# Shaping an antibody to the C-terminal strand of ThiS

The thiamine biosynthesis protein ThiS from Alicyclobacillus poses a mixed chemical problem. Its last strand interleaves charged and hydrophobic side chains, then runs into a glycine tail that offers only backbone. A binder at this site has to cover nonpolar surface while leaving charges and peptide groups with suitable partners.

The target sequence is: MRIRLNGKDVSLPDGMTLRDLVRQYELDGEPVAIERNGQIVDRQAFEAEVIQDGDVIEMVRFVGGG

The starting antibody Fv is: VH: QVQLQESGPGLVKPSETLSLTCTVSGGSVSSGKSYLGWIRQPPGKGLEWIGSIDSSGSTDYNPSLKSRVTISVDTSKNQFSLKMNSMTAADTAVYYCARAGPDDDDNPVIREIKVLDYWGQGTLVTVSS VL: QSALTQPPSVSGAPGQRVAISCTGSSAGSGGGSFEHWYQQLPRTAPKLLIYGNIFRASGVPDRFSGSQSGTSASLVITGLQPEDEADYFCQSTPFRPPYSVFGTGTKVTVL

This is the structural model for those sequences.
């Protein structure tokens, strides 16, 4: 499938979850936020949220805040 | 641990240049991927972001102020500075320096958002003839 | 340039819940920015409370929480205490380049 991640086109395997995406970028356990198609996704939902073709995803890590 | 302290003149005449310095202690202005910013607050009003400088020396400025603002770092003194030209009465404000915490992450793909978690006490600058 | 809109004031009795909204151009663009919240006690510097919409800064009690929905962000204070009487500012950090915009501020009064 194809998505837009952080303003760039990216190809991903079908069936990949948002948690899989976080792990692919080695961010498990970090203060990470995901916005999918204009909606902030609850961190508890990352494992259940299957990425769809054409998704627009912003994935960020916050630096600061302790 | 990290502490920031603004210093500079409390009074500036109209059309003159403001020069402020922020001294950092308990940490380095150049360590990690530091992110340093200047914010101001007119008396009784809200906060206005002035600009920032990162560890590579790259600056970003508020577009409404960009033409008259310069931010720089002096690593030998562990300081960073604000210069603002052509001061007017509308520039009277408390000026804060601020810093995002250290960042050692070397992941080039992931986007980072810097959050200003350390602030100086602020210094009042009055522009008056 | 355009400050984010916040109510000028909100009030509540001790133990009550108050909510502060933050609305602006970044909130309607579908993924362009993240909101942070600061507390400013009288005659002090702002203190970070919430960053990235939902994360609490170190040492911030869990009675402070943040959320973002559509065109707005919110700060919620539950179990309101007298020491919560302060000004509260939202900040939007848009996607790069990171021009930061602050909200107009909200005074919280504890009755």
């Amino acid at each position: 499938m194809r998505i837009r991640l952080n303003g760039k086109d990216v190809s991903l395997p079908d069936g990949m979850t948002l948690r899989d995406l976080v792990r692919q970028y080695e961010l498990d356990g970090e203060p990470v936020a995901i916005e999918r198609n204009g909606q902030i996704v609850d961190r508890q939902a990352f494992e259940a949220e299957v990425i769809q073709d054409g998704d627009v995803i912003e994935m960020v890590r916050f630096v600061g805040g302790g | 641990q990290v502490q920031l302290q603004e210093s500079g003149p409390g009074l500036v005449k109209p059309s003159e240049t403001l020069s402020l310095t922020c001294t950092v202690s308990g940490g380095s202005v150049s360590s990690g991927k530091s992110y340093l910013g200047w914010i101001r607050q007119p008396p009784g009003k809200g906060l206005e972001w002035i600009g920032s400088i990162d560890s590579s020396g790259s600056t970003d400025y508020n577009p409404s102020l960009k033409s008259r603002v310069t931010i720089s770092v002096d690593t030998s003194k562990n300081q960073f500075s604000l210069k603002m030209n052509s001061m007017t009465a509308a520039d009277t404000a408390v000026y804060y320096c601020a810093r995002a915490g250290p960042d050692d992450d070397d992941n080039p793909v992931i986007r980072e958002i810097k959050v200003l978690d350390y602030w100086g006490q602020g210094t009042l600058v009055t522009v008056s003839s | 340039q355009s400050a984010l809109t916040q109510p000028p004031s909100v009030s509540g009795a001790p133990g009550q819940r108050v909510a502060i909204s933050c609305t602006g151009s970044s909130a309607g663009s579908g993924g362009g920015s993240f909101e942070h919240w600061y507390q400013q006690l009288p005659r002090t510097a702002p203190k970070l409370l919430i960053y990235g919409n939902i994360f609490r800064a170190s040492g911030v009690p869990d009675r402070f929480s943040g959320s973002q929905s559509g065109t707005s962000a919110s700060l919620v204070i539950t179990g309101l205490q007298p020491e919560d009487e302060a000004d509260y500012f939202c900040q939007s950090t848009p996607f790069r380049p990171p021009y930061s915009v602050f909200g107009t501020g909200t005074k919280v009064t504890v009755l």

Residues are numbered sequentially along each chain, not by an antibody scheme. Binder residues carry the prefix VH or VL, and all others belong to the target. Every structure and every shift in binding described here comes from computation, and none has been checked by experiment.

In the starting model, CDR-H3 runs alongside the target strand, with VH Arg111, VH Ile113 and VH Val115 forming backbone hydrogen bonds to Arg61 or Val63. Acidic residues of the same loop pair with Arg61, while VL aromatic rings gather around Phe62. Each variant is made from, and compared with, the best design so far, called the reference.

## The light-chain rim

The first variant combines VL Gly30→Tyr with VL Ser58→Asn. The glycine only grazes Gly38, and the serine shares a backbone hydrogen bond with Gly65. Predicted binding is essentially unchanged, so the starting design remains the reference. The tyrosine rests against Gly38, but the asparagine loses the bond to Gly65, and VH Arg111 comes away from Val60. Gains and losses may cancel.

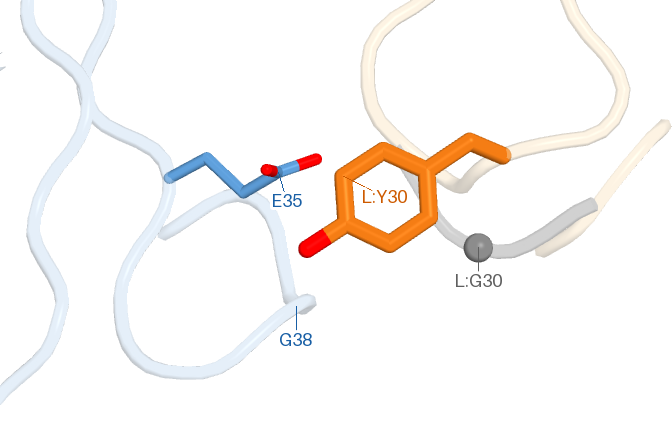
VL Gly30→Tyr is shown near target Glu35 and Gly38, with the old binder overlaid on the new pose, the old side chain gray, the new one orange and target residues blue. The close-ups each come from a single predicted structure, whose polar contacts are dashed; a bond that most other predictions lack is treated as absent in the text.

Next come VH Gly101→Val, VL Gly32→Thr and VL Phe95→Leu. The VH glycine brushes Val63 and Gly64, the VL glycine brushes Glu35, and the phenylalanine lies against Glu58 and Val60. Computed binding goes up, and all three mutations enter the reference. The threonine hydrogen-bonds to Glu35 and contacts Ile40, the leucine keeps only Glu58, and the valine remains marginal. VH Val115 also gains packing against Val63. Threonine's hydroxyl and methyl groups plausibly suit a carboxylate beside a hydrophobic side chain, although its contribution is not isolated.

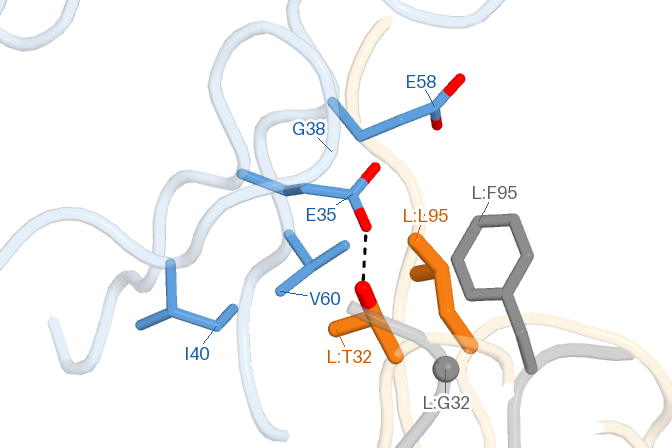
VL Phe95→Leu and VL Gly32→Thr appear with target Glu35, Ile40, Glu58 and Val60, the old binder overlaid on the new pose.

## The surfaces around target Phe62

VH Ile110→Arg is paired with VL Phe34→Tyr. The isoleucine sits on Tyr25, Leu27 and Met59, while the phenylalanine covers Ala33, Ile40, Val60 and Phe62. The pair is expected to hurt binding and is dropped. The tyrosine preserves the ring contacts and adds a hydrogen bond to Glu35, but the arginine finds no lasting partner. Putting a charge where isoleucine covered a hydrophobic patch seems the likelier cost.

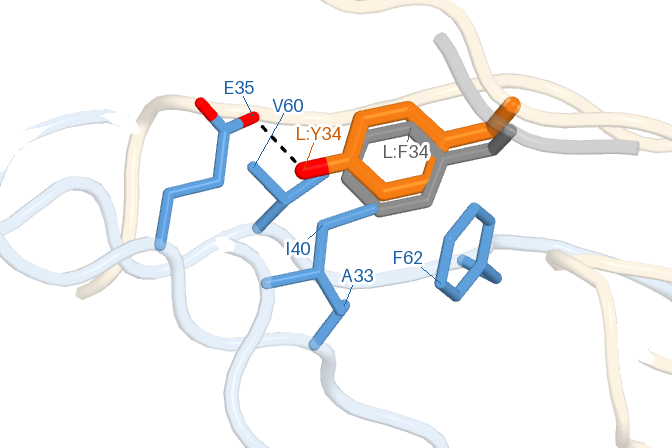
VL Phe34→Tyr is drawn among target Ala33, Glu35, Ile40, Val60 and Phe62.

Another variant carries VH Asp105→Pro and VL Tyr51→Asp. The original aspartate hardly reaches Arg61, whereas the framework tyrosine contacts Pro31, Phe62 and Gly65. Predicted binding is greatly reduced, and the reference stands. The proline makes no steady contact, and VL Asp51 touches Phe62 and bonds to the Gly64 backbone but leaves Pro31 and Gly65. Elsewhere, VH Ile113 loses its backbone bond to Val63, VH Val115 its contact with Phe62, and VH Asp103 its salt bridge to Arg61. Either removing the ring or constraining the loop with proline could unsettle the strand pairing.

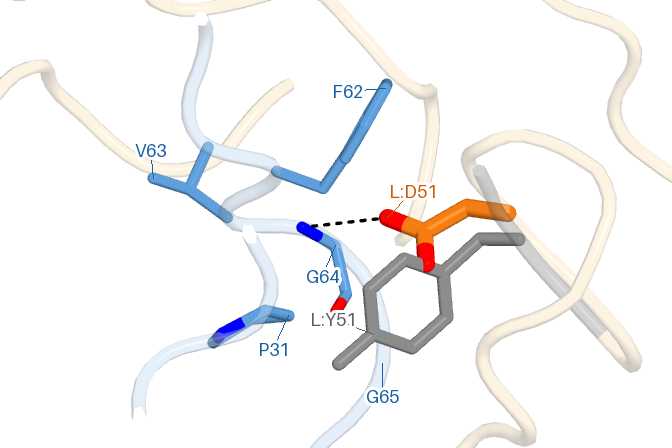
VL Tyr51→Asp is shown with target Pro31 and the stretch from Phe62 to Gly65.

VH Asp103→Leu and VL Phe55→Leu replace an aspartate that pairs with Arg61 and touches Val63, and a ring that spans Pro31, Val32, Arg43 and Phe62. By the model, this variant is less likely to bind, and it is set aside. VH Leu103 contacts Arg61 and Val63 but cannot form a salt bridge, and VL Leu55 no longer reaches Val32. Poorer charge matching, thinner packing or both may be responsible.

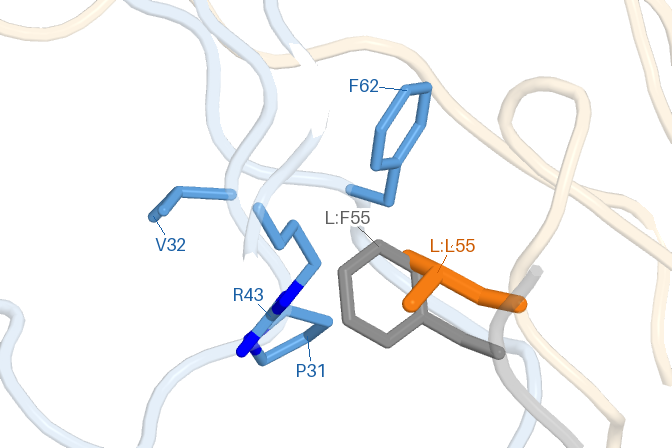
VL Phe55→Leu is seen against target Pro31, Val32, Arg43 and Phe62.

## The paired strand and the glycine tail

Within CDR-H3, VH Val109→Gly accompanies VH Lys114→Phe. The valine touches Tyr25 and bonds through its backbone to Asn6, and the lysine lies against Val63. These mutations are predicted to boost binding, and both are carried forward. The glycine gives up Tyr25 but keeps the Asn6 bond, and the phenylalanine stays on Val63. VH Asn107 and VH Ile110 gain contacts with Arg61. A ring may suit nonpolar Val63 better than lysine does, and glycine may let the loop resettle, but the two effects cannot be separated.

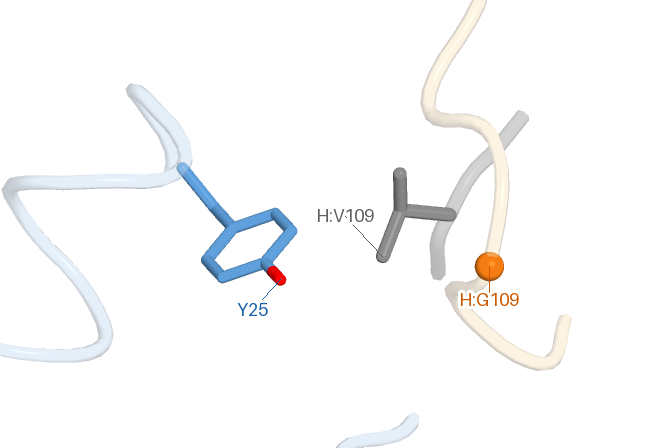
VH Val109→Gly is shown beside target Tyr25.

The following variant joins VH Val115→His to VL Gly52→Leu. The valine packs against Phe62 and pairs with the Val63 backbone, while the glycine just skims Phe62. Computed binding goes down sharply, and neither mutation is kept. The model cannot place this antibody on the target with confidence, so no new contacts can be described. Crowding by two larger side chains near Phe62 is one possible cause.

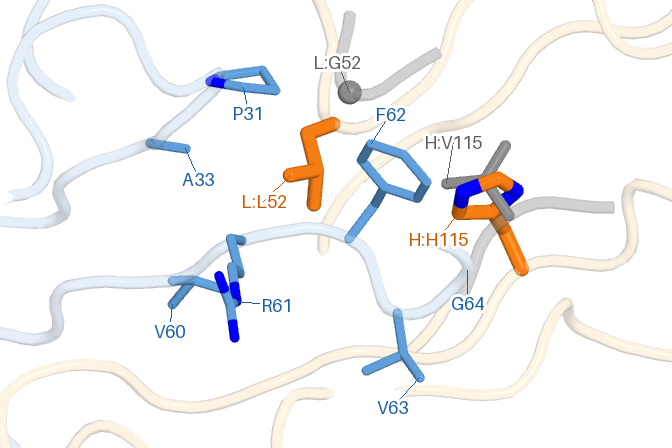
VH Val115→His and VL Gly52→Leu appear with target Pro31, Ala33 and Val60 through Gly64.

VH Asp117→Ser comes with VL Pro97→Gly. The aspartate lies along Gly64 and Gly65, bonding to the latter's backbone, and the proline has no regular target contact. Predicted binding is improved, making this the new reference. The serine bonds to the Gly64 backbone, while VL Gly97 remains out of contact. VH Val101 now meets Gly64 and VH Desp103 meets Val63, though some packing around Arg61 is lost. A small neutral hydroxyl may fit the tail better than a carboxylate, but an indirect effect of the more flexible CDR-L3 is also possible.

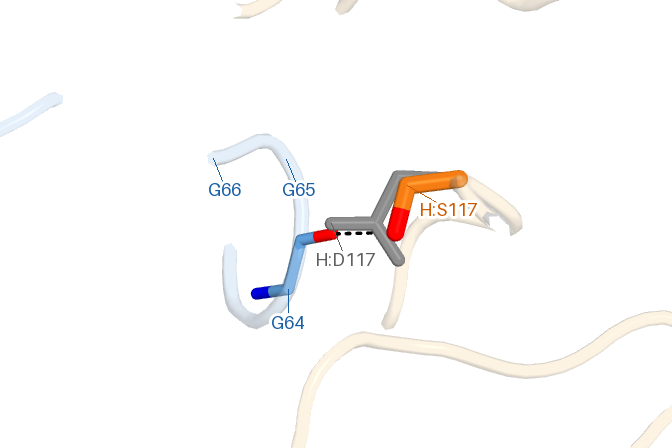
VH Asp117→Ser is drawn alongside target Gly64, Gly65 and Gly66.

## Target Arg61 and its neighbours

VH Asn107→Val is tried with VL Glu35→Phe. The asparagine lightly touches Tyr25, Leu27 and Arg61, and the VL glutamate does not engage the target. Computed binding stays about level, and the reference is retained. The valine settles onto those same target residues, the phenylalanine makes no steady contact, and VH Val101 loses Gly64. The added packing appears to bring no net benefit.

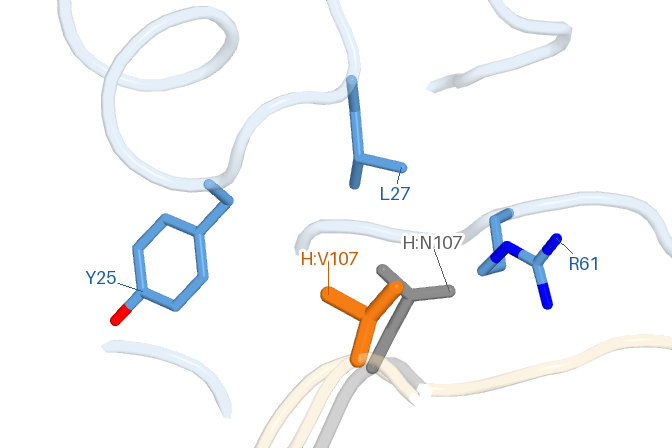
VH Asn107→Val is shown with target Tyr25, Leu27 and Arg61.

VH Asn107→Val then replaces the same loosely placed asparagine together with VH Leu36→Ser, at a position without target contact. The model finds this variant about as likely to bind, and it is not adopted. The valine meets Leu27 and Arg61, and the serine stays clear of the target. VH Asp103 loses its salt bridge to Arg61, which suggests that this particular charge pair is dispensable or compensated here.

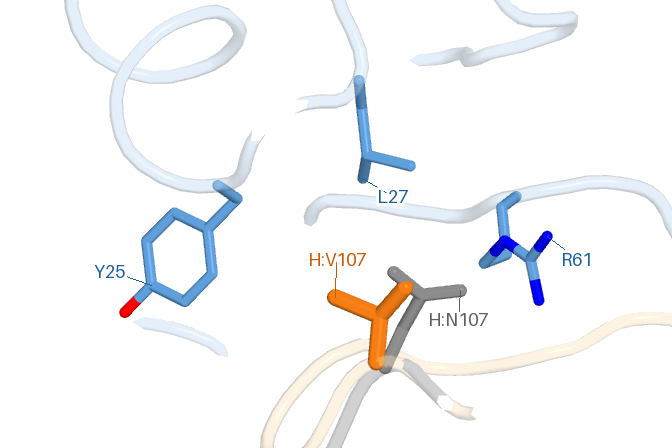
Target Tyr25, Leu27 and Arg61 are drawn around VH Asn107→Val.

A further variant combines VH Ile113→Val, VL Phe34→Arg and VL Tyr51→Glu. The isoleucine contacts Val60 and Phe62 and pairs with the backbone of Arg61 and Val63. The phenylalanine covers Ala33, Ile40, Val60 and Phe62, and the tyrosine covers Pro31, Phe62 and Gly65. The combination is predicted to diminish binding severely and is discarded. No reliable arrangement of the complex emerges. Exchanging two rings for charges beside Phe62 is a likely cause, though the shorter VH side chain may contribute.

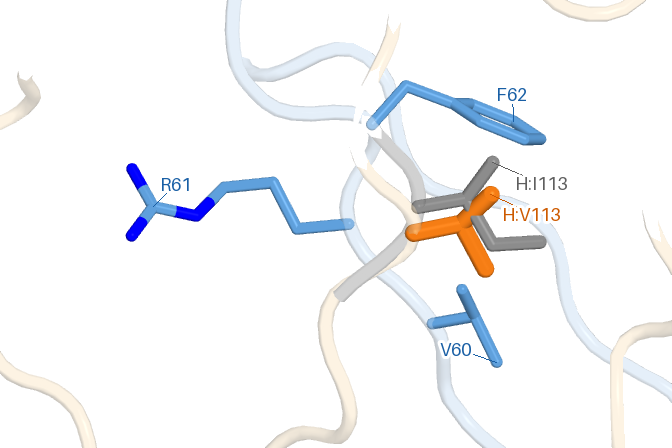
VH Ile113→Val appears beside target Val60, Arg61 and Phe62.

VH Lys33→Asn and VH Asp60→Asn, both at positions lacking steady target contact, are next combined with VH Asn107→Val at the edge of Tyr25, Leu27 and Arg61. Predicted binding is about the same, so none is kept. The valine packs against that patch, and neither new asparagine engages the target. VH Ile110 and VH Glu112 gain packing with Arg61 while VH Asp105 loses its salt bridge there, perhaps an even exchange.

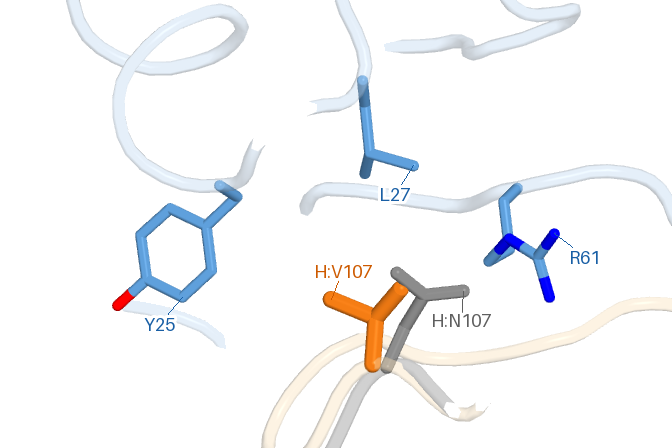
VH Asn107→Val is viewed against target Tyr25, Leu27 and Arg61.

VH Lys33→Asn, VL Glu35→Phe and VL Ser100→Glu all alter residues with no sustained hold on the target. Together they are expected neither to help nor to hurt appreciably, and the reference remains. Of the new residues, only VH Asn33 reaches the target, grazing Arg61. VH Val101, VH Asp103 and VH Asp105 lose contacts, which may mean that this part of the loop tolerates some rearrangement.

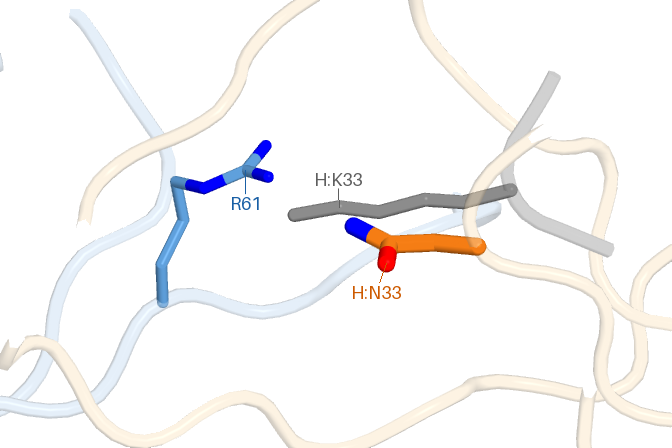
VH Lys33→Asn is shown near target Arg61.

VH Arg111→Phe is coupled with VL Tyr51→Ile. The arginine forms a salt bridge with Glu58, rests on Val60 and pairs with the backbone of Met59 and Arg61, while the tyrosine touches Pro31, Phe62 and Gly65. This variant is far less likely to bind, by the model, and is rejected. The phenylalanine touches Asn6 and keeps the Arg61 backbone bond but loses Glu58, Met59 and Val60. The isoleucine misses Pro31, and neighbouring VL contacts with Ile40 and Arg43 disappear. Both the loss of polar anchoring and the smaller framework side chain could matter.

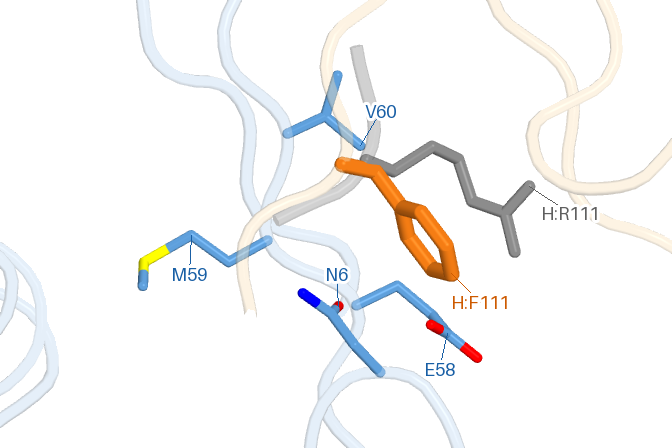
VH Arg111→Phe is drawn with target Asn6, Glu58, Met59 and Val60.

VH Asp104→Thr and VH Asn107→Ile change an aspartate with no stable target partner and the asparagine that skims Tyr25, Leu27 and Arg61. Computed binding hardly moves, leaving the reference in place. The threonine hydrogen-bonds to Arg61 and the isoleucine contacts Leu27, but VH Asp105 loses its salt bridge and some packing at Val63 and Gly64 goes. The loop seems to trade one set of contacts for another.

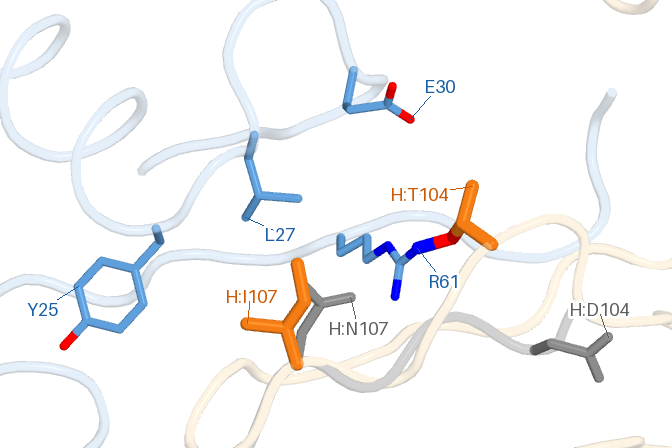
VH Asn107→Ile and VH Asp104→Thr appear with target Tyr25, Leu27, Glu30 and Arg61.

VH Asp103→Glu, VH Ile113→Val and VL Thr32→Val are tested together. The aspartate pairs with Arg61 and touches Val63, the isoleucine bonds to the strand backbone and contacts Val60 and Phe62, and the threonine bonds to Glu35 and touches Ile40. Predicted binding is reduced, and the mutations are dropped. VH Glu103 still pairs with Arg61 but approaches the like charge of Glu30, and VH Glu112 loses its own salt bridge. VH Val113 keeps the same partners, while VL Val32 touches Glu35 and Ile40 without the hydrogen bond. Charge repulsion and the missing hydroxyl are both plausible costs.

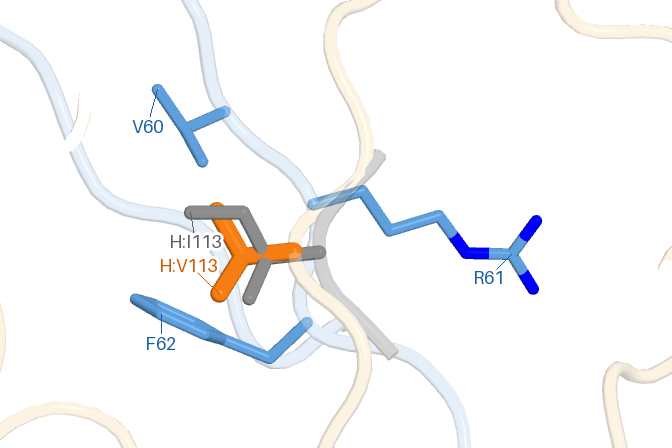
VH Ile113→Val is shown against target Val60, Arg61 and Phe62.

## The interface as a whole

The best design carries VH Gly101→Val, VH Val109→Gly, VH Lys114→Phe and VH Asp117→Ser, with VL Gly32→Thr, VL Phe95→Leu and VL Pro97→Gly. Its predicted binding is greatly improved over the start, and its interface is modelled with confidence.

Its sequence is: VH: QVQLQESGPGLVKPSETLSLTCTVSGGSVSSGKSYLGWIRQPPGKGLEWIGSIDSSGSTDYNPSLKSRVTISVDTSKNQFSLKMNSMTAADTAVYYCARAVPDDDDNPGIREIFVLSYWGQGTLVTVSS VL: QSALTQPPSVSGAPGQRVAISCTGSSAGSGGTSFEHWYQQLPRTAPKLLIYGNIFRASGVPDRFSGSQSGTSASLVITGLQPEDEADYFCQSTPLRGPYSVFGTGTKVTVL

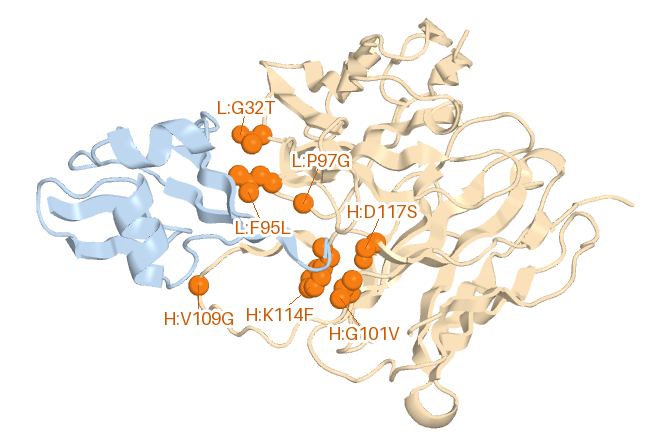
The whole final complex is shown with the target pale blue, the binder pale orange and the side chains that differ from the start as orange spheres.

The predictions favor a binder that pairs its backbone with the target strand and surrounds Phe62 with nonpolar side chains. VH Arg111, VH Ile113 and VH Val115 carry the pairing, with a positive charge facing Glu58 and branched hydrophobic groups facing Val60 and Phe62. Aromatic rings at VL positions 34, 51 and 55 complete the enclosure, and hydrophobic VH Ile110 covers Tyr25, Leu27 and Met59.

Around this core, the favored combinations place small hydroxyl side chains at VL 32 and VH 117, for Glu35 and the tail backbone respectively. They also have glycine at VH 109, a ring at VH 114 against Val63, and acidic residues near Arg61. Extra hydrophobic packing at VH 107 brings no evident predicted gain.

Because every variant changes several residues, preferences at single positions remain inferences. Taken together, the predictions argue against charges on the hydrophobic patches, extra bulk at VH 115 and VL 52, a longer acid at VH 103 near Glu30, and especially the removal of VL Tyr51, every replacement of which accompanies a large fall in computed binding.